Tuning a nanobody against a Natronorubrum bangense metal transport protein

The surface this nanobody covers is mostly the face of a helix and the loops beside it, a mix of nonpolar side chains, threonines and acidic residues. It belongs to the heavy metal transport/detoxification protein of Natronorubrum bangense. Every structure and binding change described here is computed, with nothing measured in the lab.

Target sequence: MIGCRESSDVSYTENTPVRYPTSPKTERSLPSRPETPAMKQTTLEVTGMACDGCEATVTDALEALEGVASATADHEAGEVRVEHDETTVDEITVSGTIEDAGYDVAT

Starting nanobody: EVQLVESGGGLVQTGGSLRLSCTASGSVSNLIYWGWYRQVPGTQYELVAGILRSGRIYYEDSVKGRFTISRDNAKNTLYLQMNSLKPEDTGMYYCAGLAPGGPRRSWGQGTQVTVSS

Here is the predicted structure of the unmutated complex.
Amino acid sequence: MIGCRESSDVSYTENTPVRYPTSPKTERSLPSRPETPAMKQTTLEVTGMACDGCEATVTDALEALEGVASATADHEAGEVRVEHDETTVDEITVSGTIEDAGYDVAT
Amino acid sequence: EVQLVESGGGLVQTGGSLRLSCTASGSVSNLIYWGWYRQVPGTQYELVAGILRSGRIYYEDSVKGRFTISRDNAKNTLYLQMNSLKPEDTGMYYCAGLAPGGPRRSWGQGTQVTVSS
């Protein structure tokens, strides 16, 4: 059975997708810091962080993503908070990045 | 470098079904997540469904119970089974994924889904 179970939360002419113009030749919007108004703050429950080093690992991974303005992690509370441009970095991107860093996202 | 190619879109009547496929070049076991987005002209794109490498699955509220996402790593393919289609499901559907170390998602070119009444 391929993980088709419950996961019910979460909350989501152009006609032709052109190579998604986040790329260099388009406007400058893409490579620089996110200046757009679509910033969102998301808090996730994360287990497996045991110390400040784990917090830094998570926050460094999140802040490497284009579209993340800041990230904080609190291993004692088991929480990670991210300020991000939701059009570029959505919740699945945040959750996946935390799991790639080696920690579990509860929700 | 991962390239994604979608297929399976088309015209279908309300209540019908379609199955979208997305084939990836290169290894898909590396993808942090892999999923489907859609865009209705004049709007922002939105996540329809996604699978994390851990197996965790996300669905947009409006498609829960109607759409099912699955993946076949041996075939490097992601599927979206869309049942009970409605006119508001009309849009361009994109396959997207995030590889480790990449700062941004890789996108396919999209496949059109049109649901007529």
């Amino acid at each position: 059975m391929i993980g088709c179970r419950e996961s019910s939360d979460v909350s989501y002419t152009e006609n032709t997708p052109v190579r998604y113009p986040t790329s260099p030749k388009t406007e400058r919007s893409l490579p620089s810091r996110p200046e757009t108004p679509a910033m969102k703050q998301t808090t996730l429950e994360v287990t497996g962080m045991a110390c400040d080093g784990c917090e830094a690992t998570v926050t460094d991974a999140l802040e490497a993503l284009e579209g993340v303005a800041s990230a904080t992690a609190d291993h004692e509370a088991g929480e990670v908070r991210v300020e991000h441009d939701e059009t570029t970095v959505d919740e699945i991107t945040v959750s996946g990045t935390i799991e790639d860093a080696g920690y579990d996202v509860a929700t | 470098e991962v390239q994604l190619v979608e297929s399976g879109g088309g015209l279908v009547q309300t209540g019908g079904s379609l199955r979208l496929s997305c084939t990836a070049s290169g290894s898909v076991s590396n993808l942090i997540y892999w999923g489907w987005y859609r865009q209705v002209p004049g709007t922002q794109y939105e996540l329809v469904a996604g699978i994390l490498r851990s197996g965790r699955i996300y669905y947009e509220d409006s498609v829960k119970g109607r759409f099912t996402i699955s993946r076949d790593n041996a075939k490097n393919t992601l599927y979206l089974q869309m049942n009970s289609l409605k006119p508001e499901d009309t849009g361009m559907y994109y396959c997207a994924g995030l590889a480790p170390g990449g700062p941004r998602r890789s996108w396919g070119q999209g496949t059109q889904v049109t649901v007529s009444s």

Numbering runs sequentially along each chain, with no antibody scheme applied. In the starting model, the binder's CDR1 and CDR2 loops lie over the target helix from I92 to D100, while CDR3 reaches the target loops around E66 and T88. From the binder's framework, Y37 hydrogen-bonds to target D90 and L47 rests on target I92. Each round mutates the best design so far, and mutations are always in the binder.

Q: Round 1 tries L52K in CDR2, where the leucine rests against target I92. Is it worth it?

A: Probably not; binding is predicted to fall. The variant has no reliable modelled position on the target, so its contacts are unknown. A charged lysine is likely a poor substitute for leucine beside a nonpolar isoleucine. The starting design stays.

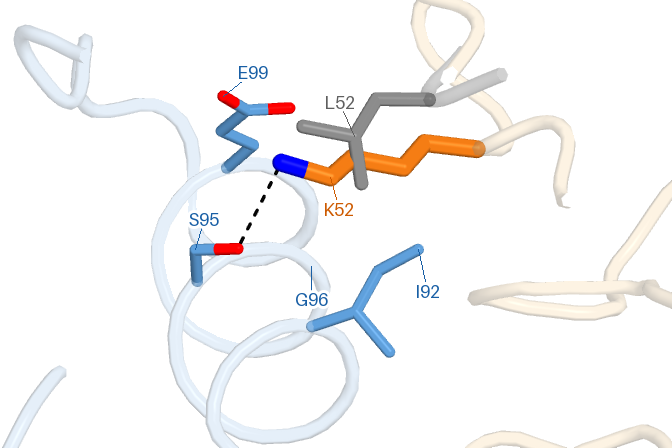
L52K near target I92, S95, G96 and E99, with the old side chain in gray, the new one in orange and target residues in blue. These views use one predicted model apiece and draw its polar contacts as dashes; a bond that most other predictions lack is treated as absent in the text.

Q: Round 2 changes the same leucine along with CDR3's P103, whose backbone hydrogen-bonds to that of target E66. In which direction does L52D+P103S push binding?

A: Sharply downward, by prediction, and no dependable complex emerges. Aspartate would bring a negative charge to a nonpolar contact on an already acidic surface, though the serine may share the blame.

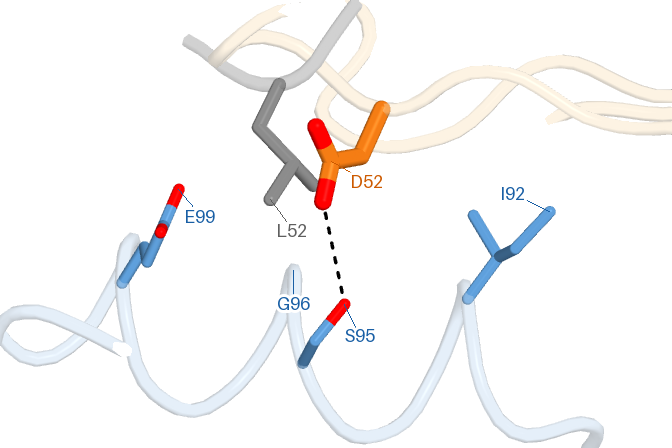
L52D beside target I92, S95, G96 and E99.

Q: In CDR2, Y58 lies against target E91 and I92 and hydrogen-bonds to target S95. What does round 3's Y58F do to affinity?

A: It raises the predicted affinity. Phenylalanine gives up the hydrogen bond but still touches the same residues. The binder shifts, bringing its Q44 onto target T87 and its L52 onto target G96. Losing the hydroxyl may let the whole interface settle more comfortably. Y58F is carried forward.

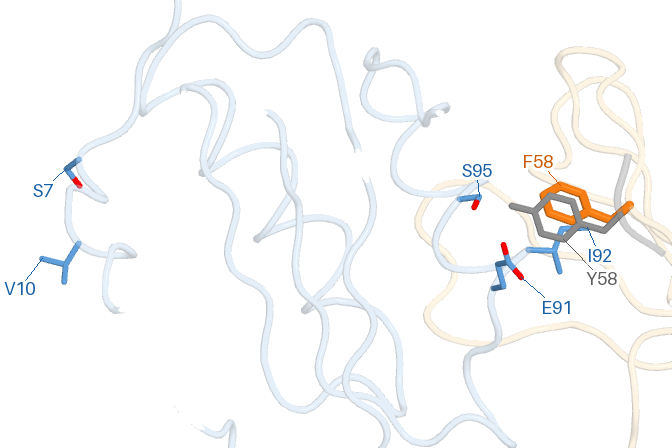
Y58F with target E91, I92 and S95, along with S7 and V10.

Q: Binder L52 now covers target I92 and G96, and P103 keeps its backbone bond to target E66. What is predicted for binding with round 4's L52G+P103Y?

A: Decline, and a large one. The binder cannot be placed with confidence. Glycine removes the leucine's packing and tyrosine adds bulk near the target loop, so either could be responsible.

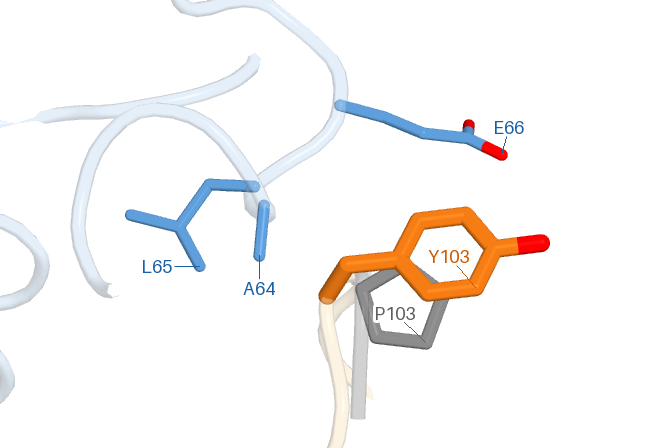
P103Y, overlaid on the earlier design's pose, near target A64, L65 and E66.

Q: Round 5 moves to CDR1, where I32 sits against target G96 and D100. How does I32G stack up against the best design so far?

A: Far behind it in predicted binding. Glycine only grazes target D100, the binder shifts, and its Q44 leaves target T87. Since target G96 has no side chain, the isoleucine probably fills a shallow hollow that glycine leaves empty.

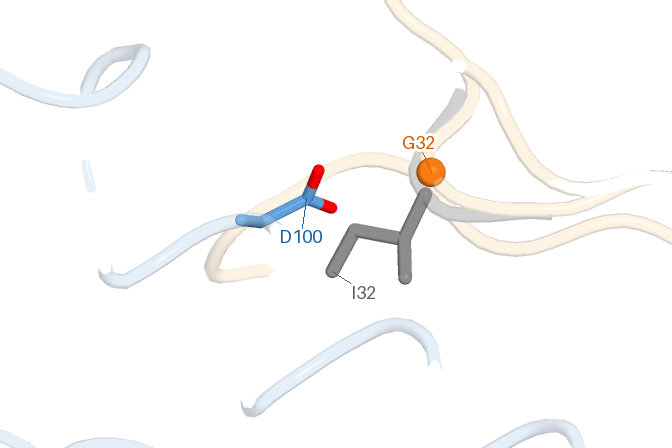
I32G near target D100, with the old binder overlaid on the new pose.

Q: Round 6 alters the binder's helix contacts I32 and L52, plus CDR3's R105. That arginine hydrogen-bonds to the backbone of target T87 and T88, leans on T88 and forms a salt bridge with target D90. Is I32R+L52E+R105K worth making?

A: Probably not; binding is predicted to fall steeply, with no trustworthy pose. Nonpolar contacts become charged, and lysine keeps arginine's charge without its broad hydrogen-bonding head. Their separate costs are unknown.

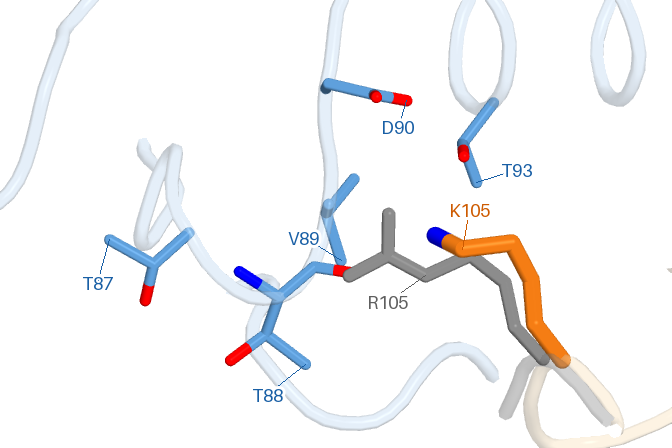
R105K, overlaid on the earlier design's pose, near target T87, T88 and D90.

Q: Round 7 changes only that arginine, the partner of target T87, T88 and D90. Which way does R105Y push binding?

A: A long way downward in the prediction, again without a convincing complex. Tyrosine cannot form the salt bridge, and its hydroxyl is unlikely to replace arginine's hold on the loop backbone.

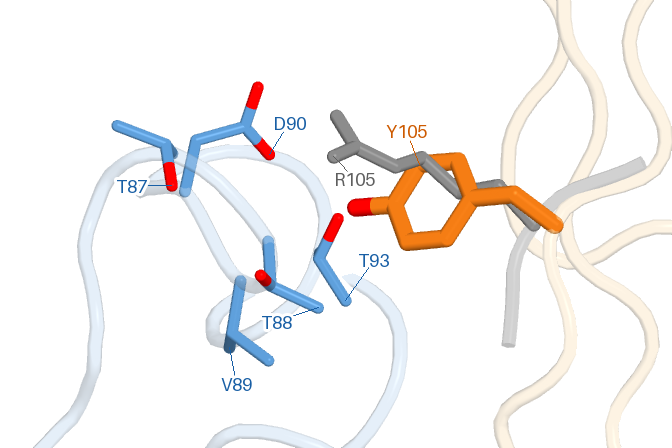
R105Y, overlaid on the earlier design's pose, beside target T87 through D90 and T93.

Q: Round 8 replaces CDR3's prolines: P100, which just brushes target D100, and P103, backbone-bonded to target E66. What does P100R+P103T do to affinity?

A: It is predicted to raise it. Binder R100 lies against target D100 and forms a salt bridge with it, while T103 preserves the backbone bond. The new charge pair is a plausible cause, but removing prolines may also relax the loop, and neither mutation is tested alone. Both are kept.

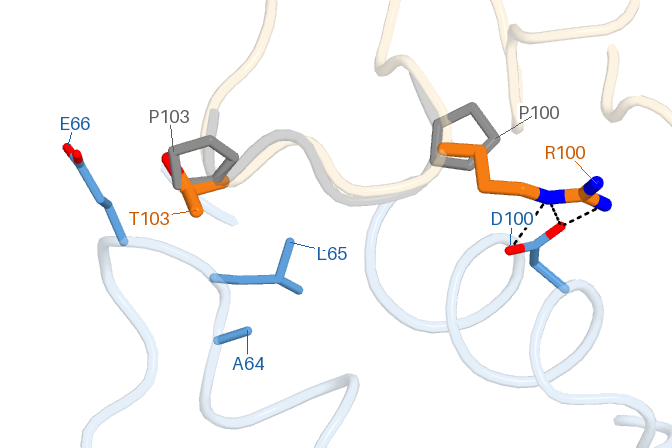
P100R and P103T with target A64, L65, E66 and D100.

Q: Next door in CDR3, A99 makes no lasting contact with the target. What binding change is expected from round 9's A99R?

A: None. The arginine finds no steady partner either, suggesting that positive charge does little unless it reaches an acidic group. The mutation is not kept.

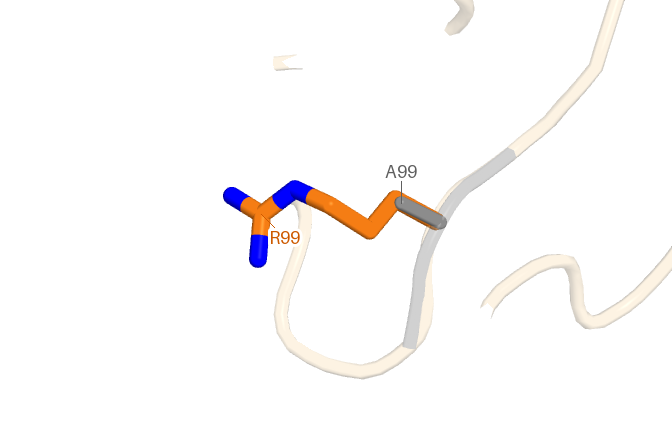
A99R, with the old binder overlaid on the new pose and no target residue close enough to draw.

Q: Binder R53 in CDR2 forms a salt bridge with target D100, G102 in CDR3 skims target L65, and T103 bonds to the backbone of target E66. Should round 10's R53S+G102A+T103P keep, gain or lose binding?

A: It is predicted to keep about the same binding. Serine loses the salt bridge, alanine still only skims target L65, and proline retains the backbone bond. Binder L98 also settles onto target L65. The bridge may be dispensable with binder R100 nearby, or gains and losses may cancel. The best design so far is unchanged.

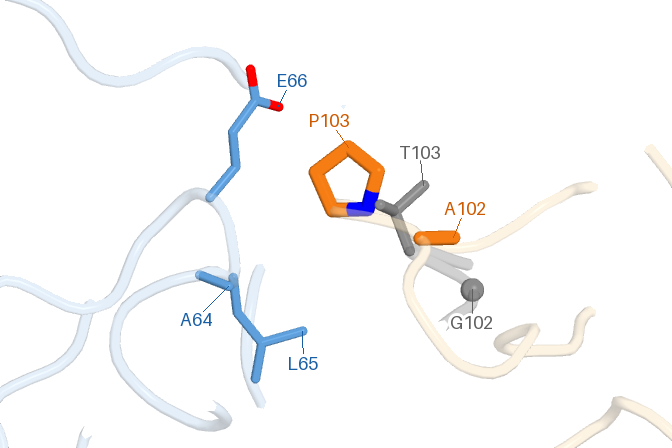
G102A and T103P near target A64, L65 and E66.

Q: Neither L31 nor W34 in CDR1 touches the target consistently. How does round 11's L31F+W34M compare with the best design so far?

A: It comes out ahead in computed binding. The new residues make no steady target contact either, and binder F58 loses its contact with target E91, so the contacts do not explain the gain. An effect on the shape of CDR1 is possible. Both mutations are carried forward.

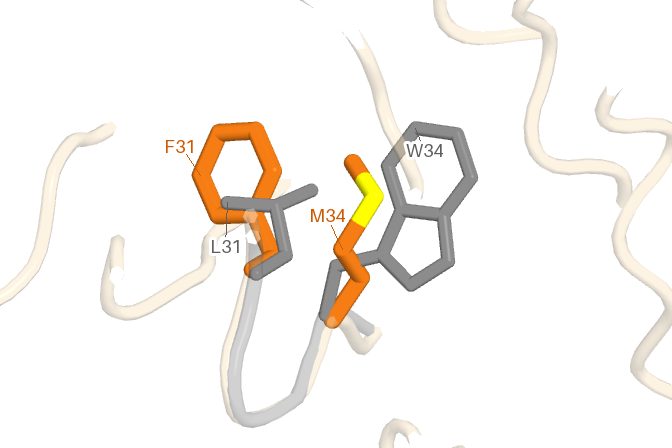
L31F and W34M, with no target residue close enough to draw.

Q: In CDR2, G50 lightly touches target I92 and S54 hydrogen-bonds to target E99, while CDR3's R100 pairs with target D100. Is round 12's G50P+S54L+R100V worthwhile?

A: Probably not; weaker binding is predicted. Proline does press against target I92, but leucine has no steady contact and valine hardly reaches target D100. The pose shifts, and packing is lost between binder L52 and target G96, binder R56 and target T107, and binder R105 and target T88. The lost polar bonds and altered seating likely outweigh what proline adds.

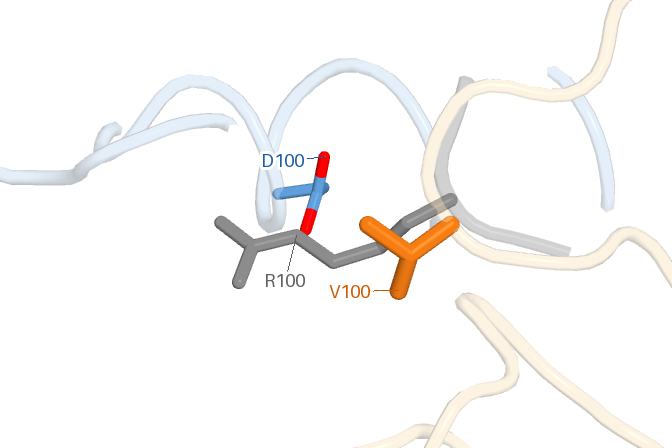
R100V near target D100, with the old binder overlaid on the new pose.

Q: Binder I32 rests on target G96 and D100, and T103 now has a further hydrogen bond to target E66 besides the backbone one. In which direction does round 13's I32D+T103Q move binding?

A: Steeply downward, according to the model. Aspartate occupies the isoleucine's spot, placing its negative charge close to target D100, and glutamine keeps only the backbone bond. Binder L52 comes off target G96, although L98 gains contact with target L65. Charge repulsion is a likely contributor, but it is not isolated here.

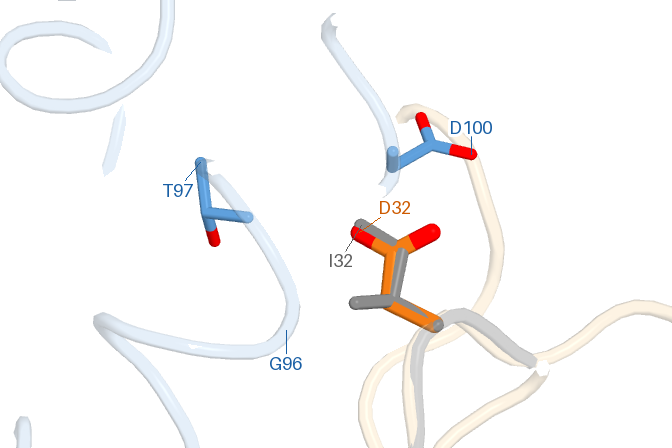
I32D with target G96, T97 and D100, the old binder overlaid on the new pose.

Q: Round 14 puts tryptophan in place of that isoleucine over target G96 and D100. What does I32W do to affinity?

A: It lowers predicted affinity greatly, leaving no reliable binding pose. Tryptophan is probably too large for the space. Together with I32G, this suggests that the site needs a side chain of a particular size.

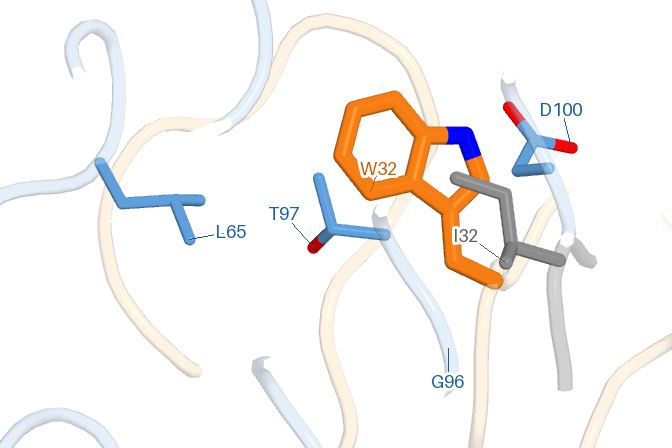
I32W near target L65, G96, T97 and D100.

Q: CDR1's Y33 lies on target I92 and T93 and hydrogen-bonds to the latter, while binder G50 only brushes target I92. What verdict sums up predicted binding for round 15's Y33F+G50L?

A: Decline, by a wide margin, and the complex is too uncertain to read. Phenylalanine lacks the hydroxyl for that hydrogen bond, and leucine may crowd the space around target I92. Either or both could matter.

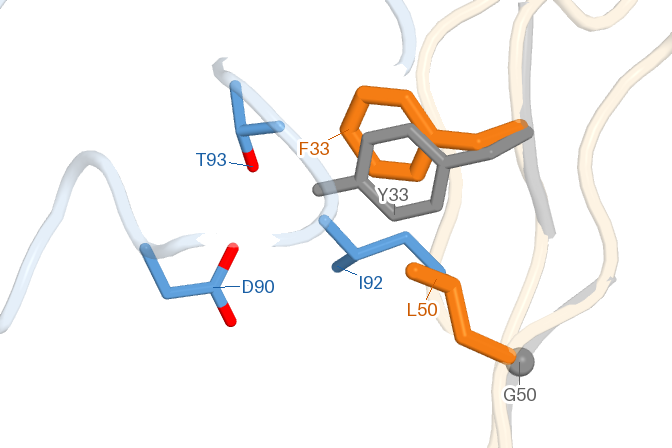
Y33F and G50L, overlaid on the earlier design's pose, near target D90, I92 and T93.

Q: Binder I57 in CDR2 has no steady target contact. In CDR3, L98 sits loosely by target L65, T93 and T97, and G102 skims target L65. Is round 16's I57L+L98M+G102A expected to keep, gain or lose binding?

A: It is expected to gain. Methionine nestles against target L65 and T93, and binder L52 adds contact with target S95. Binder L57 still has no steady partner, and A102 remains at the fringe of target L65. The longer, flexible methionine may reach where branched leucine falls short, though the credit belongs to the set. All three are kept.

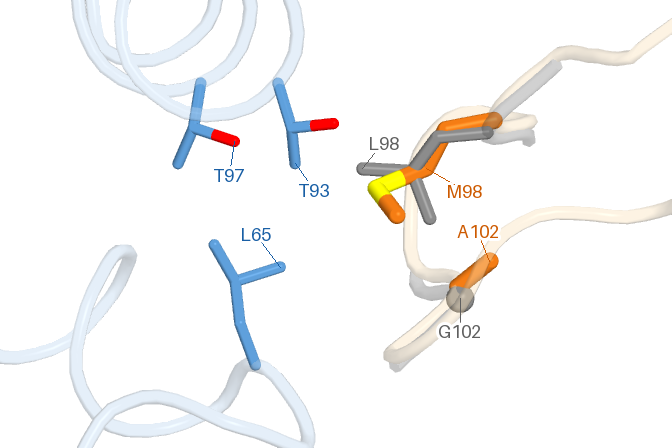
L98M and G102A with target L65, T93 and T97.

Q: Binder G50 remains just within reach of target I92, and CDR3's R104 forms a salt bridge with target E66. How does round 17's G50D+R104K stack up against the best design so far?

A: Far behind, by prediction, with no credible pose. Burying aspartate beside target I92 would probably be costly. Lysine keeps the positive charge but may meet target E66 less well, and the effects cannot be separated.

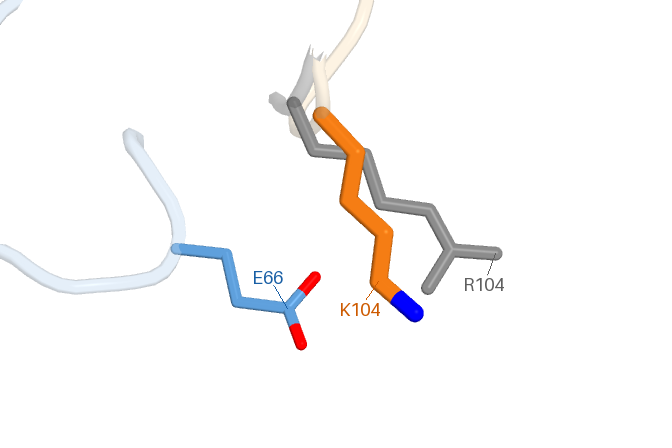
R104K, overlaid on the earlier design's pose, near target E66.

Q: Binder I32 now touches target G96, T97 and D100, and F58 rests on target I92. Is round 18's I32F+F58Y worth it?

A: Probably not; a large drop in binding is predicted. Binder F32 touches the same residues, but Y58 has no steady contact. Binder L52 loses target S95 and G96, and M98 loses target T93. The bigger ring at position 32 may prop the binder away from the helix, while F58Y also undoes round 3's favorable change.

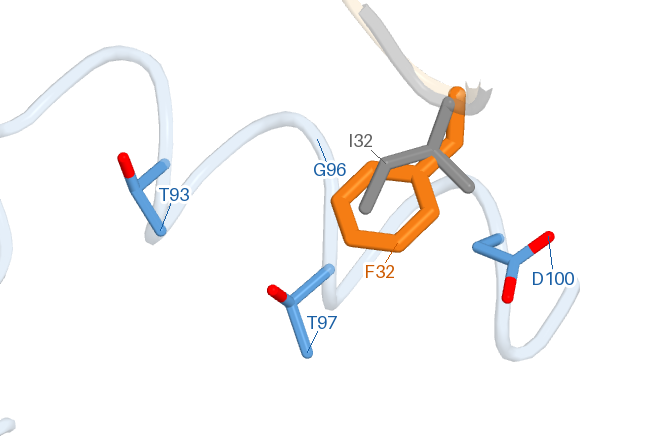
I32F with target T93, G96, T97 and D100, the old binder overlaid on the new pose.

The best design overall comes from round 16 and carries L31F+W34M+I57L+Y58F+L98M+P100R+G102A+P103T. Its interface is modelled with confidence, and its predicted binding is far better than the starting nanobody's.

Final sequence: EVQLVESGGGLVQTGGSLRLSCTASGSVSNFIYMGWYRQVPGTQYELVAGILRSGRLFYEDSVKGRFTISRDNAKNTLYLQMNSLKPEDTGMYYCAGMARGATRRSWGQGTQVTVSS

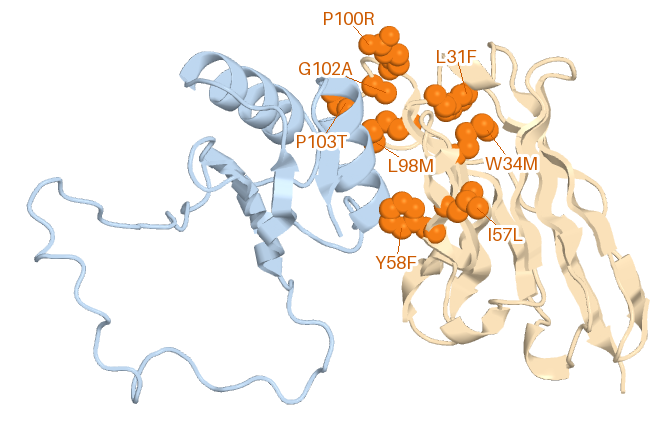
The whole final complex, with the target in pale blue, the binder in pale orange and side chains that differ from the start as orange spheres.

So what does this target want? Along its helix, the predictions favor closely fitted, uncharged binder side chains: isoleucine at 32 over target G96, leucine at 52 and phenylalanine at 58 on target I92, and tyrosine at 33 bonding to target T93. Methionine at binder position 98 and glycine at 50 also fit, although the evidence for these, as for Y33, comes from combined mutations.

Around that center, the predictions favor arginines that reach the target's acids. Binder R105 holds target D90 and the nearby loop backbone, R104 pairs with target E66, R100 and R53 with target D100, and R56, helped by S54, with target E99. Binder position 103 bonds through its backbone and accommodates threonine or proline.

The changes to avoid, on these predictions, are charges at binder positions 32, 50 and 52, glycine or an aromatic ring at 32, and replacing the arginine at 105.